Mutating a minibinder against a DUF1797 family protein

The target is a DUF1797 family protein from Lactobacillaceae, possibly one domain of it.

Target sequence: MSKTESEILPIISRLEAMVKDESKRIQVRNFDLYGLNLARVTFDHETRIFTLKEFRGNQLFEFDNIDLAAIDIYETLRDLKLTF

Starting binder: SLRARFEEQVESFRGFLRVIADRYRRAGDLAGLRDYLDRTIERPRPRLREILEAFRAALGEIDEFDDEAFEAAIERLREIFEEVLQ

Predicted complex (target, then binder):
């Protein structure tokens, strides 16, 4: 498994777990790196929309596709890694 | 060094695109991959917009997923990224 596969596949798997978990209508997951909370993703089972809040830029994005949400999360984590 | 960071960015982004594209390739969904790239290019933070556009264009010229065409499109990404940094 390449280094990139080891980084992106866990993100996708975690988002898939949100989609499968119907115990609550609103699922929330936080993504951290180096002890920093970089992003929060919310999935609404009624609309099936992912909402991504990126804390470093205080930006909010909506996605109807899991892979669109994944690329933004990946890039946010990757940007911090490249800074260090 | 700037060169080392550039090479790491190229490999990271190429690896990412390969992972995503492989998901669509395994499903046999070239149209889905094209749509994904179109929507990714329109993101609010298109840091590598020209590279994504070139990859999308390369995929638009193939009729079916095959390994040689796919690998050629991935290699084209590397060339374009190097041109952007000159």
């Amino acid at each position: 498994m390449s280094k990139t596969e080891s980084e992106i596949l866990p993100i996708i798997s975690r988002l898939e777990a949100m989609v499968k978990d119907e115990s609550k209508r609103i699922q929330v997951r936080n993504f951290d790196l180096y002890g920093l909370n970089l992003a929060r993703v919310t999935f609404d089972h009624e609309t099936r929309i992912f909402t991504l809040k990126e804390f470093r830029g205080n930006q909010l994005f909506e996605f109807d596709n899991i892979d669109l949400a994944a690329i933004d999360i990946y890039e946010t984590l990757r940007d911090l890694k490249l800074t260090f | 060094s700037l060169r080392a960071r550039f090479e790491e960015q190229v490999e990271s982004f190429r690896g990412f695109l390969r992972v995503i594209a492989d998901r669509y390739r395994r499903a046999g969904d070239l149209a889905g991959l094209r749509d994904y790239l179109d929507r990714t290019i329109e993101r609010p933070r298109p840091r590598l917009r020209e590279i994504l556009e070139a990859f999308r264009a390369a995929l638009g010229e193939i009729d079916e997923f095959d390994d040689e065409a796919f690998e050629a499109a991935i290699e084209r990404l590397r060339e374009i990224f190097e041109e952007v940094l000159q």

All structures and outcomes here are computed predictions, and none has been tested by experiment.

The first mutant carries I20→V, P44→A and L85→F. Computed against the starting design, the outcome is negative for binding. Binder I20 in helix 1 rests against target D67, loop residue P44 lies on target F61, and L85 makes no lasting contact. The mutant has no reliable pose, so the loss cannot be traced to any one change. The starting design remains the incumbent.

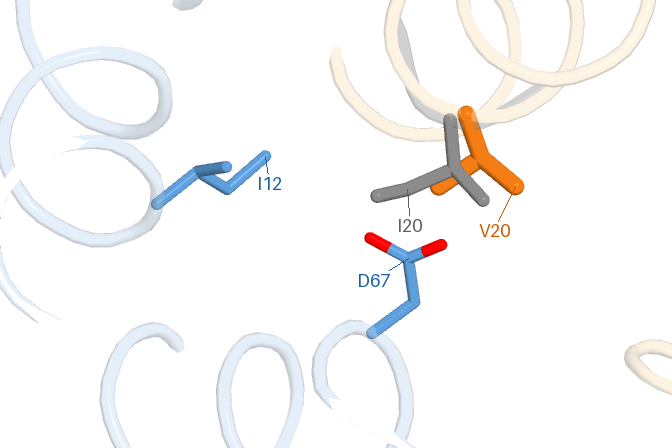
I20→V near target I12 and D67, with the mutant laid onto the earlier pose; in close-ups the old side chain is gray, the new one orange and target residues blue. The close-ups each come from a single predicted structure, whose polar contacts are dashed; the discussion ignores those that don't recur across predictions.

G15→A, Y36→F and F70→L together are predicted to strengthen binding. Position 36 in helix 2 loses its hydroxyl, keeps its packing on target D67 and L68, and adds target I71, a plausible partner for a fully nonpolar ring. A15 only grazes target I8 but may steady helix 1, while position 70 stays off the interface. The credit cannot be divided, and all three mutations enter the incumbent.

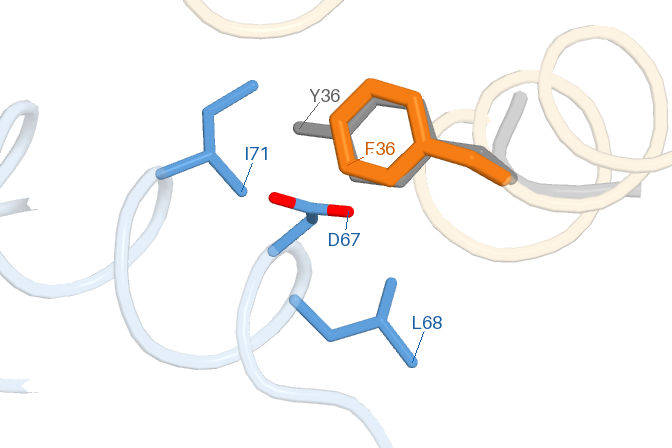
Y36→F with target D67, L68 and I71.

T40→A appears, in the model, to improve binding. The threonine in helix 2 packs against target I71, whereas the alanine just brushes target L68, and binder R43 gains a salt bridge to target E75. Alanine is smaller and suits a helix better than branched threonine, which may let helix 2 settle more comfortably. The mutation is kept.

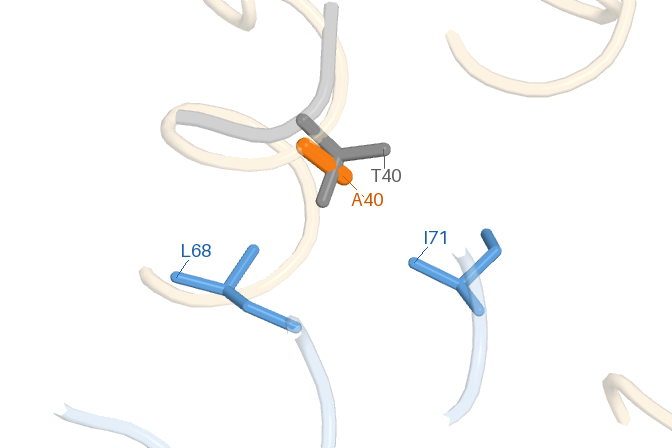
T40→A with target L68 and I71.

What F16→K does to predicted binding is reduce it sharply. The phenylalanine in helix 1 sits against target I8, A70, I71 and Y74, and with lysine no dependable pose emerges. The likely reason is that a charged amine cannot replace a ring in such hydrophobic surroundings. The incumbent keeps F16.

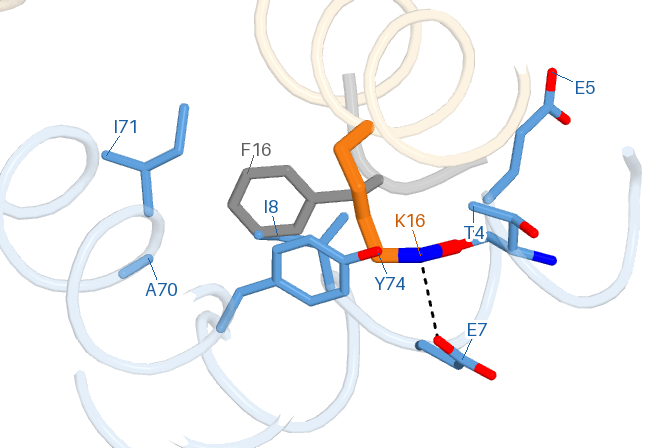
F16→K with target I8, A70, I71 and Y74.

Expected effect on affinity of F13→N with F36→L: beneficial. N13 in helix 1 retains the packing and backbone hydrogen bond that phenylalanine makes with target Y74, and its amide adds a side-chain hydrogen bond there. Nearby, binder E8 and S12 pick up polar contacts with target R78. L36 covers the same target residues as F36, namely D67, L68 and I71. The new polar contacts may explain the gain, though neither mutation is isolated. Both are carried forward.

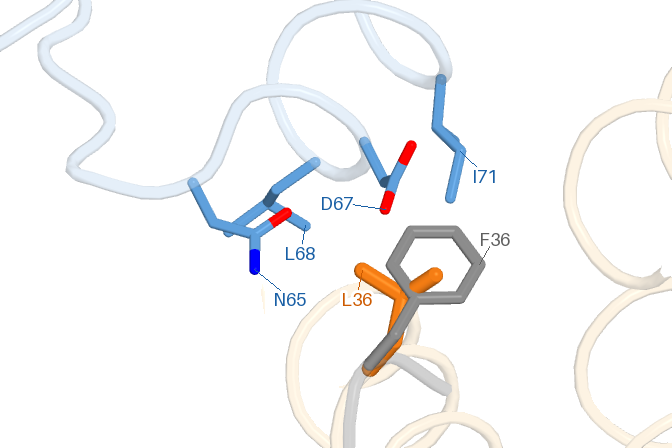
F36→L with target D67, L68 and I71.

The next mutant has L36→F and I51→M. Computed against the incumbent, the outcome is essentially flat for binding. Either side chain at 36 reaches target D67, L68 and I71, and position 51 in helix 3 has no regular partner. The patch seems to accept an aliphatic or an aromatic group. The incumbent is unchanged.

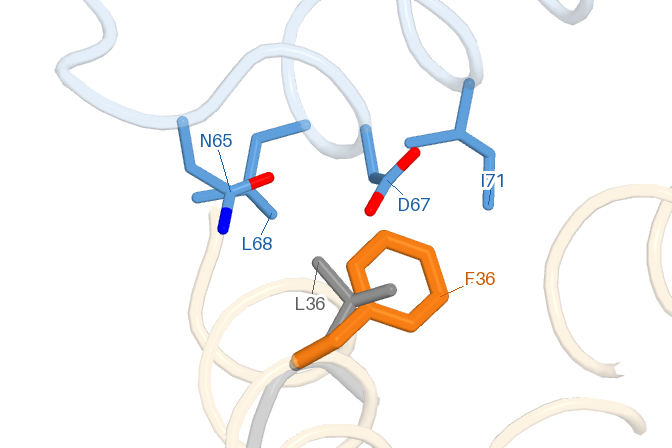
L36→F with target D67, L68 and I71.

L36→F with P44→A is predicted to weaken binding greatly. F36 still meets target D67 and L68 but loses I71, and binder Q9 and S12 lose their hydrogen bonds to target R78. P44 has no persistent contact in the incumbent, and A44 only skims target E75. Since F36 was just tolerated, suspicion falls on losing the proline, whose ring may hold the loop in shape. The pair is discarded.

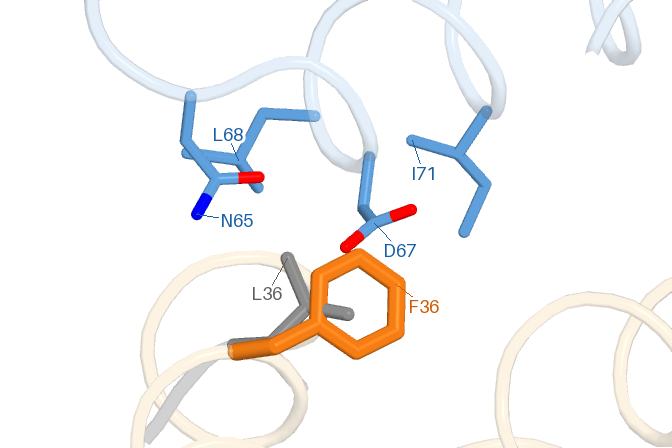
L36→F beside target D67, L68 and I71.

L36→F, F65→L and L85→P appear to have little effect on modelled binding. F36 keeps the leucine's partners, while loop position 65 and helix 4 position 85 stay clear of the target. Binder E8, Q9 and S12 lose polar contacts with target R78, perhaps offset by binder L48 packing there and R47 pairing with target D79. The incumbent stays.

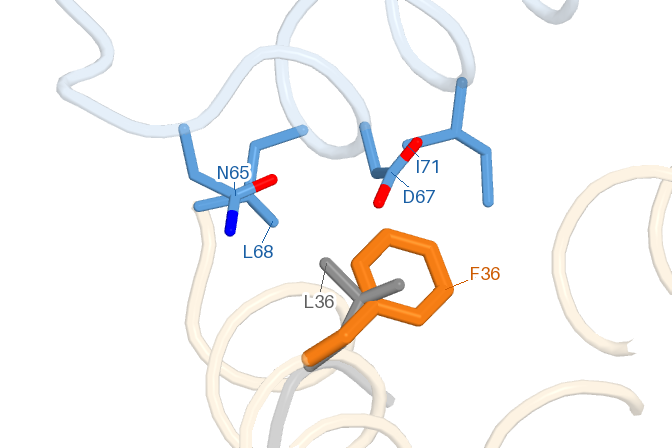
L36→F against target D67, L68 and I71.

What the P44→A, D63→E mutant does to computed binding is reduce it. Loop position 63 is off the interface either way, and A44 again grazes target E75. The surrounding arginines rearrange: binder R45 gains contacts with target E75 and D79, while R43 and R47 lose salt bridges to target E75 and E54, respectively. This fits the idea that proline organizes the loop. Neither mutation is kept.

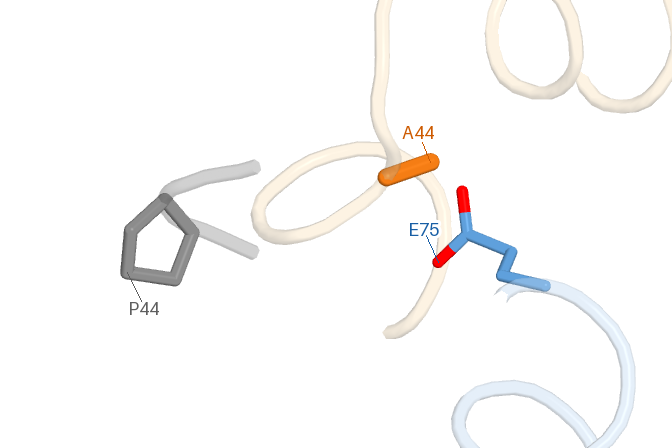
P44→A near target E75, with the old binder laid onto the new pose.

Expected effect on affinity of E7→D, L36→F and P44→A: strongly detrimental. Position 7 in helix 1 does not engage the target. As in the earlier F36 and A44 pairing, position 36 lets go of target I71, A44 lies marginally against target E75, and binder Q9 and S12 stop hydrogen bonding to target R78. Every mutant with A44 has fared worse, although it has never appeared alone. The incumbent holds.

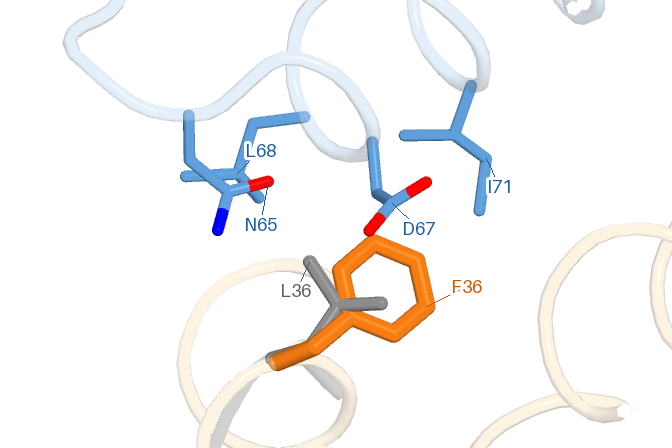
L36→F alongside target D67, L68 and I71.

Another mutant combines R5→V, A40→Y and L48→N. Computed against the incumbent, the outcome is strongly negative for binding. A40, which in the incumbent packs on target I71, becomes a large ring that also reaches target L68 and hydrogen bonds to target E75. Loop residue L48 lies against target Y74 and E75, but asparagine offers only a hydrogen bond to E75. Position 5 hardly touches target L82 in either form. Crowding at 40 and lost packing at 48 are both plausible causes, and the mutant is dropped.

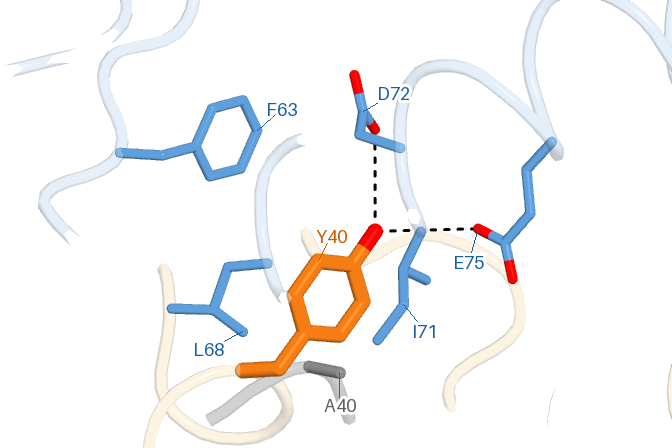
A40→Y with target F63, L68, I71, D72 and E75.

E7→D alone is predicted to leave binding about unchanged. It shortens an acidic side chain that has no steady partner on the target, so it probably contributed little to the earlier loss alongside F36 and A44. The incumbent retains E7.

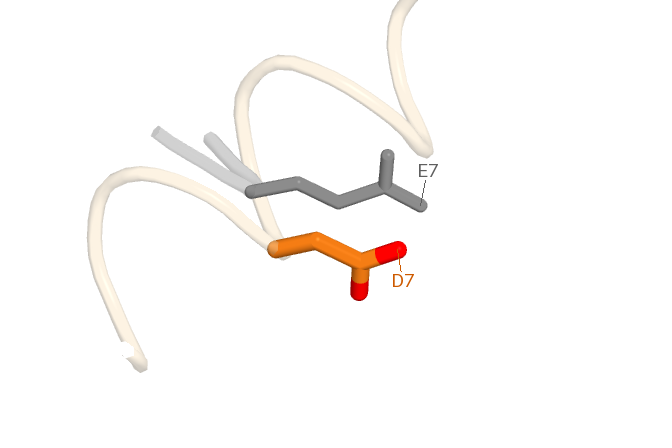
E7→D, with no target residue close enough to be drawn.

R5→I, Y24→L and R43→F appear to impair modelled binding severely. In the incumbent, Y24 in helix 1 packs against and hydrogen bonds to target D67, R43 forms salt bridges with target D72 and E75, and R5 is peripheral. No trustworthy pose emerges for the mutant. Nonpolar replacements cannot satisfy those carboxylates, a likely cause, though the individual effects are unresolved. None is kept.

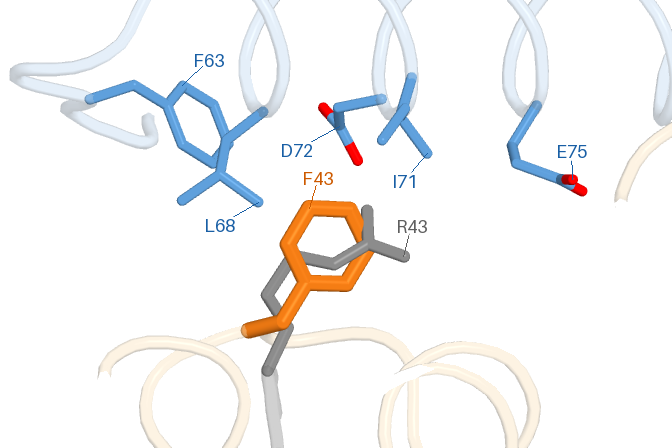
R43→F with target F63, L68, I71, D72 and E75.

What D35→E with A40→G does to predicted binding is reduce it. Position 35 in helix 2 makes no stable contact. Without the methyl at 40, packing on target I71 gives way to a faint touch on target L68. The pose shifts, and binder E8 and Q9 lose target R78. Glycine may loosen helix 2 as well as leave a gap. The incumbent is retained.

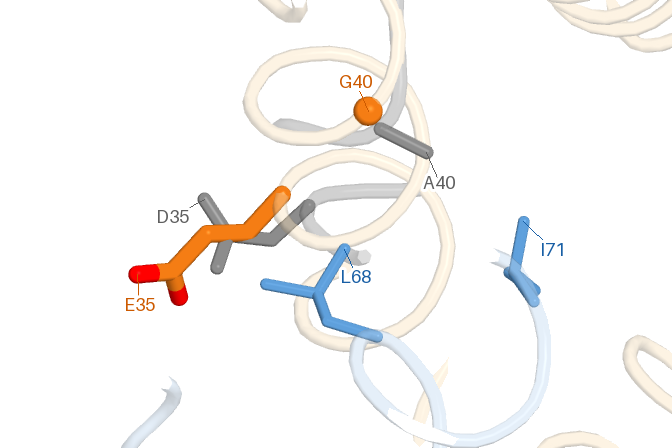
A40→G and D35→E, with target L68 and I71.

Expected effect on affinity of A15→G with A40→G: strongly detrimental. G40 again gives up target I71, the pose moves, and binder E8 and Q9 part from target R78. A15 has no steady contact and G15 only brushes target S2, so any added cost may come from putting a flexible glycine into helix 1 too. Both alanines stay.

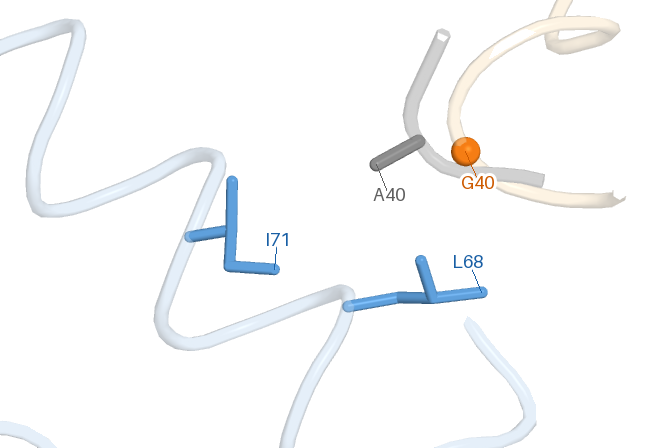
A40→G with target L68 and I71.

The next pair is L36→F and F81→V. Computed against the incumbent, the outcome is roughly flat for binding. F36 preserves the packing on target D67, L68 and I71, and position 81 in helix 4 is away from the interface. The repeated tolerance of F36 hints that N13 supplied the earlier gain. The incumbent is unchanged.

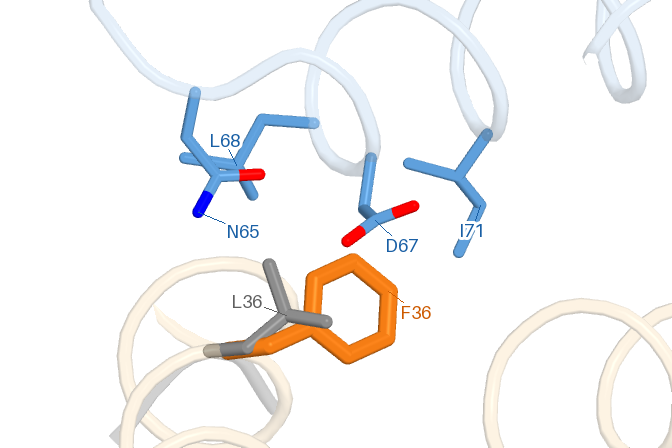
L36→F next to target D67, L68 and I71.

F16→H, R39→K and L48→H are predicted to weaken binding. H16 still packs on target I71 and Y74 and trades target A70 for I8, but brings a more polar ring to a hydrophobic site. K39 in helix 2 loses arginine's salt bridge to target D64 and scarcely reaches target L68. H48 leaves target Y74, lying against target E75 and R78 and hydrogen bonding to target D79. Any of these could be responsible, and none is adopted.

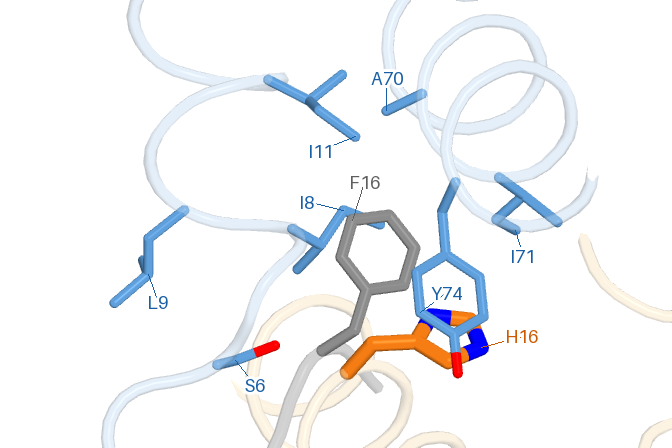
F16→H with target I8, A70, I71 and Y74.

F6→W with A40→E appears to impair computed binding heavily. Position 6 in helix 1 has no steady target contact with either ring. E40 still packs on target I71 but places a negative charge close to target E75, and binder E8, Q9 and S12 lose contacts with target R78. Repulsion is the likelier explanation, though W6 is not ruled out. The pair is set aside.

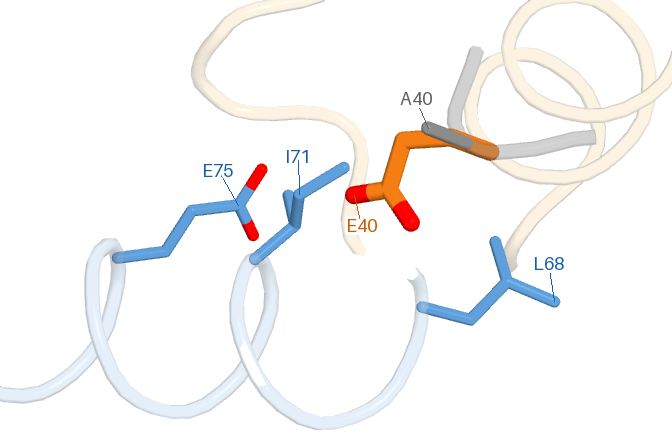
A40→E with target L68, I71 and E75.

What F6→S with R45→T does to predicted binding is essentially nothing. Position 6 remains off the interface. Loop residue R45 gives up its salt bridge to target E54, and threonine only skims target Q59, F61 and E75, so that bridge seems dispensable. The incumbent stands.

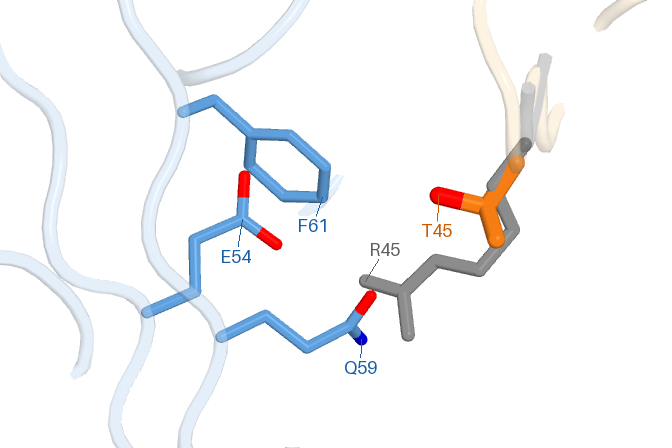
R45→T with target E54, Q59 and F61.

The best design overall is this incumbent, carrying F13→N, G15→A, Y36→L, T40→A and F70→L. It is predicted to bind far better than the start, with a confidently modelled interface.

Final binder: SLRARFEEQVESNRAFLRVIADRYRRAGDLAGLRDLLDRAIERPRPRLREILEAFRAALGEIDEFDDEALEAAIERLREIFEEVLQ

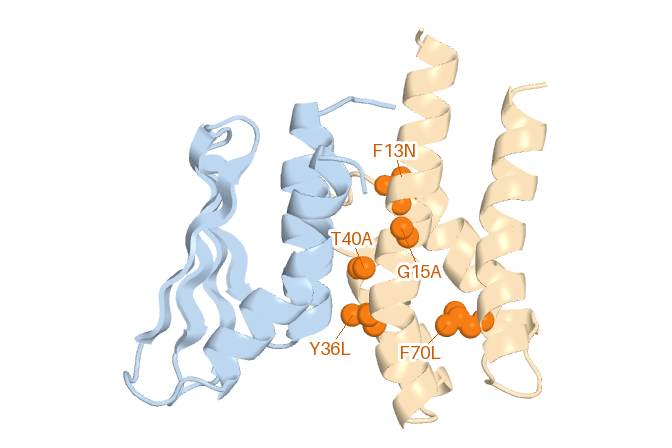
The final complex, with the target pale blue, the binder pale orange and side chains that differ from the start as orange spheres.

The predictions favor a binder that covers the hydrophobic face around target L68, A70, I71 and Y74. Binder position 16 wants a nonpolar ring such as phenylalanine, 36 accepts leucine or phenylalanine, and leucine at 48 appears to suit target Y74. Position 40 does best with small, helix-forming alanine, which beats threonine directly, while mutants with glycine, tyrosine or glutamate there all fall behind.

Around that core, the predictions favor polar partners. Binder S12 and N13 hydrogen bond to target Y74, and Y24 to target D67. Binder R23, R39, R43 and R47 meet the target's acidic residues, including D64, D67, D72 and E75, although some of these contacts were never probed directly. The links from binder E8, Q9 and S12 to target R78 often vanish in poorer mutants, but can also be lost at no predicted cost, as can the R45 salt bridge. Proline at 44 seems worth keeping for loop shape. The changes to avoid, on these predictions, are a charge at 16, an acid near target E75, glycine in the contacting helices, and nonpolar replacements for the residues that pair with the target's carboxylates at 24 and 43.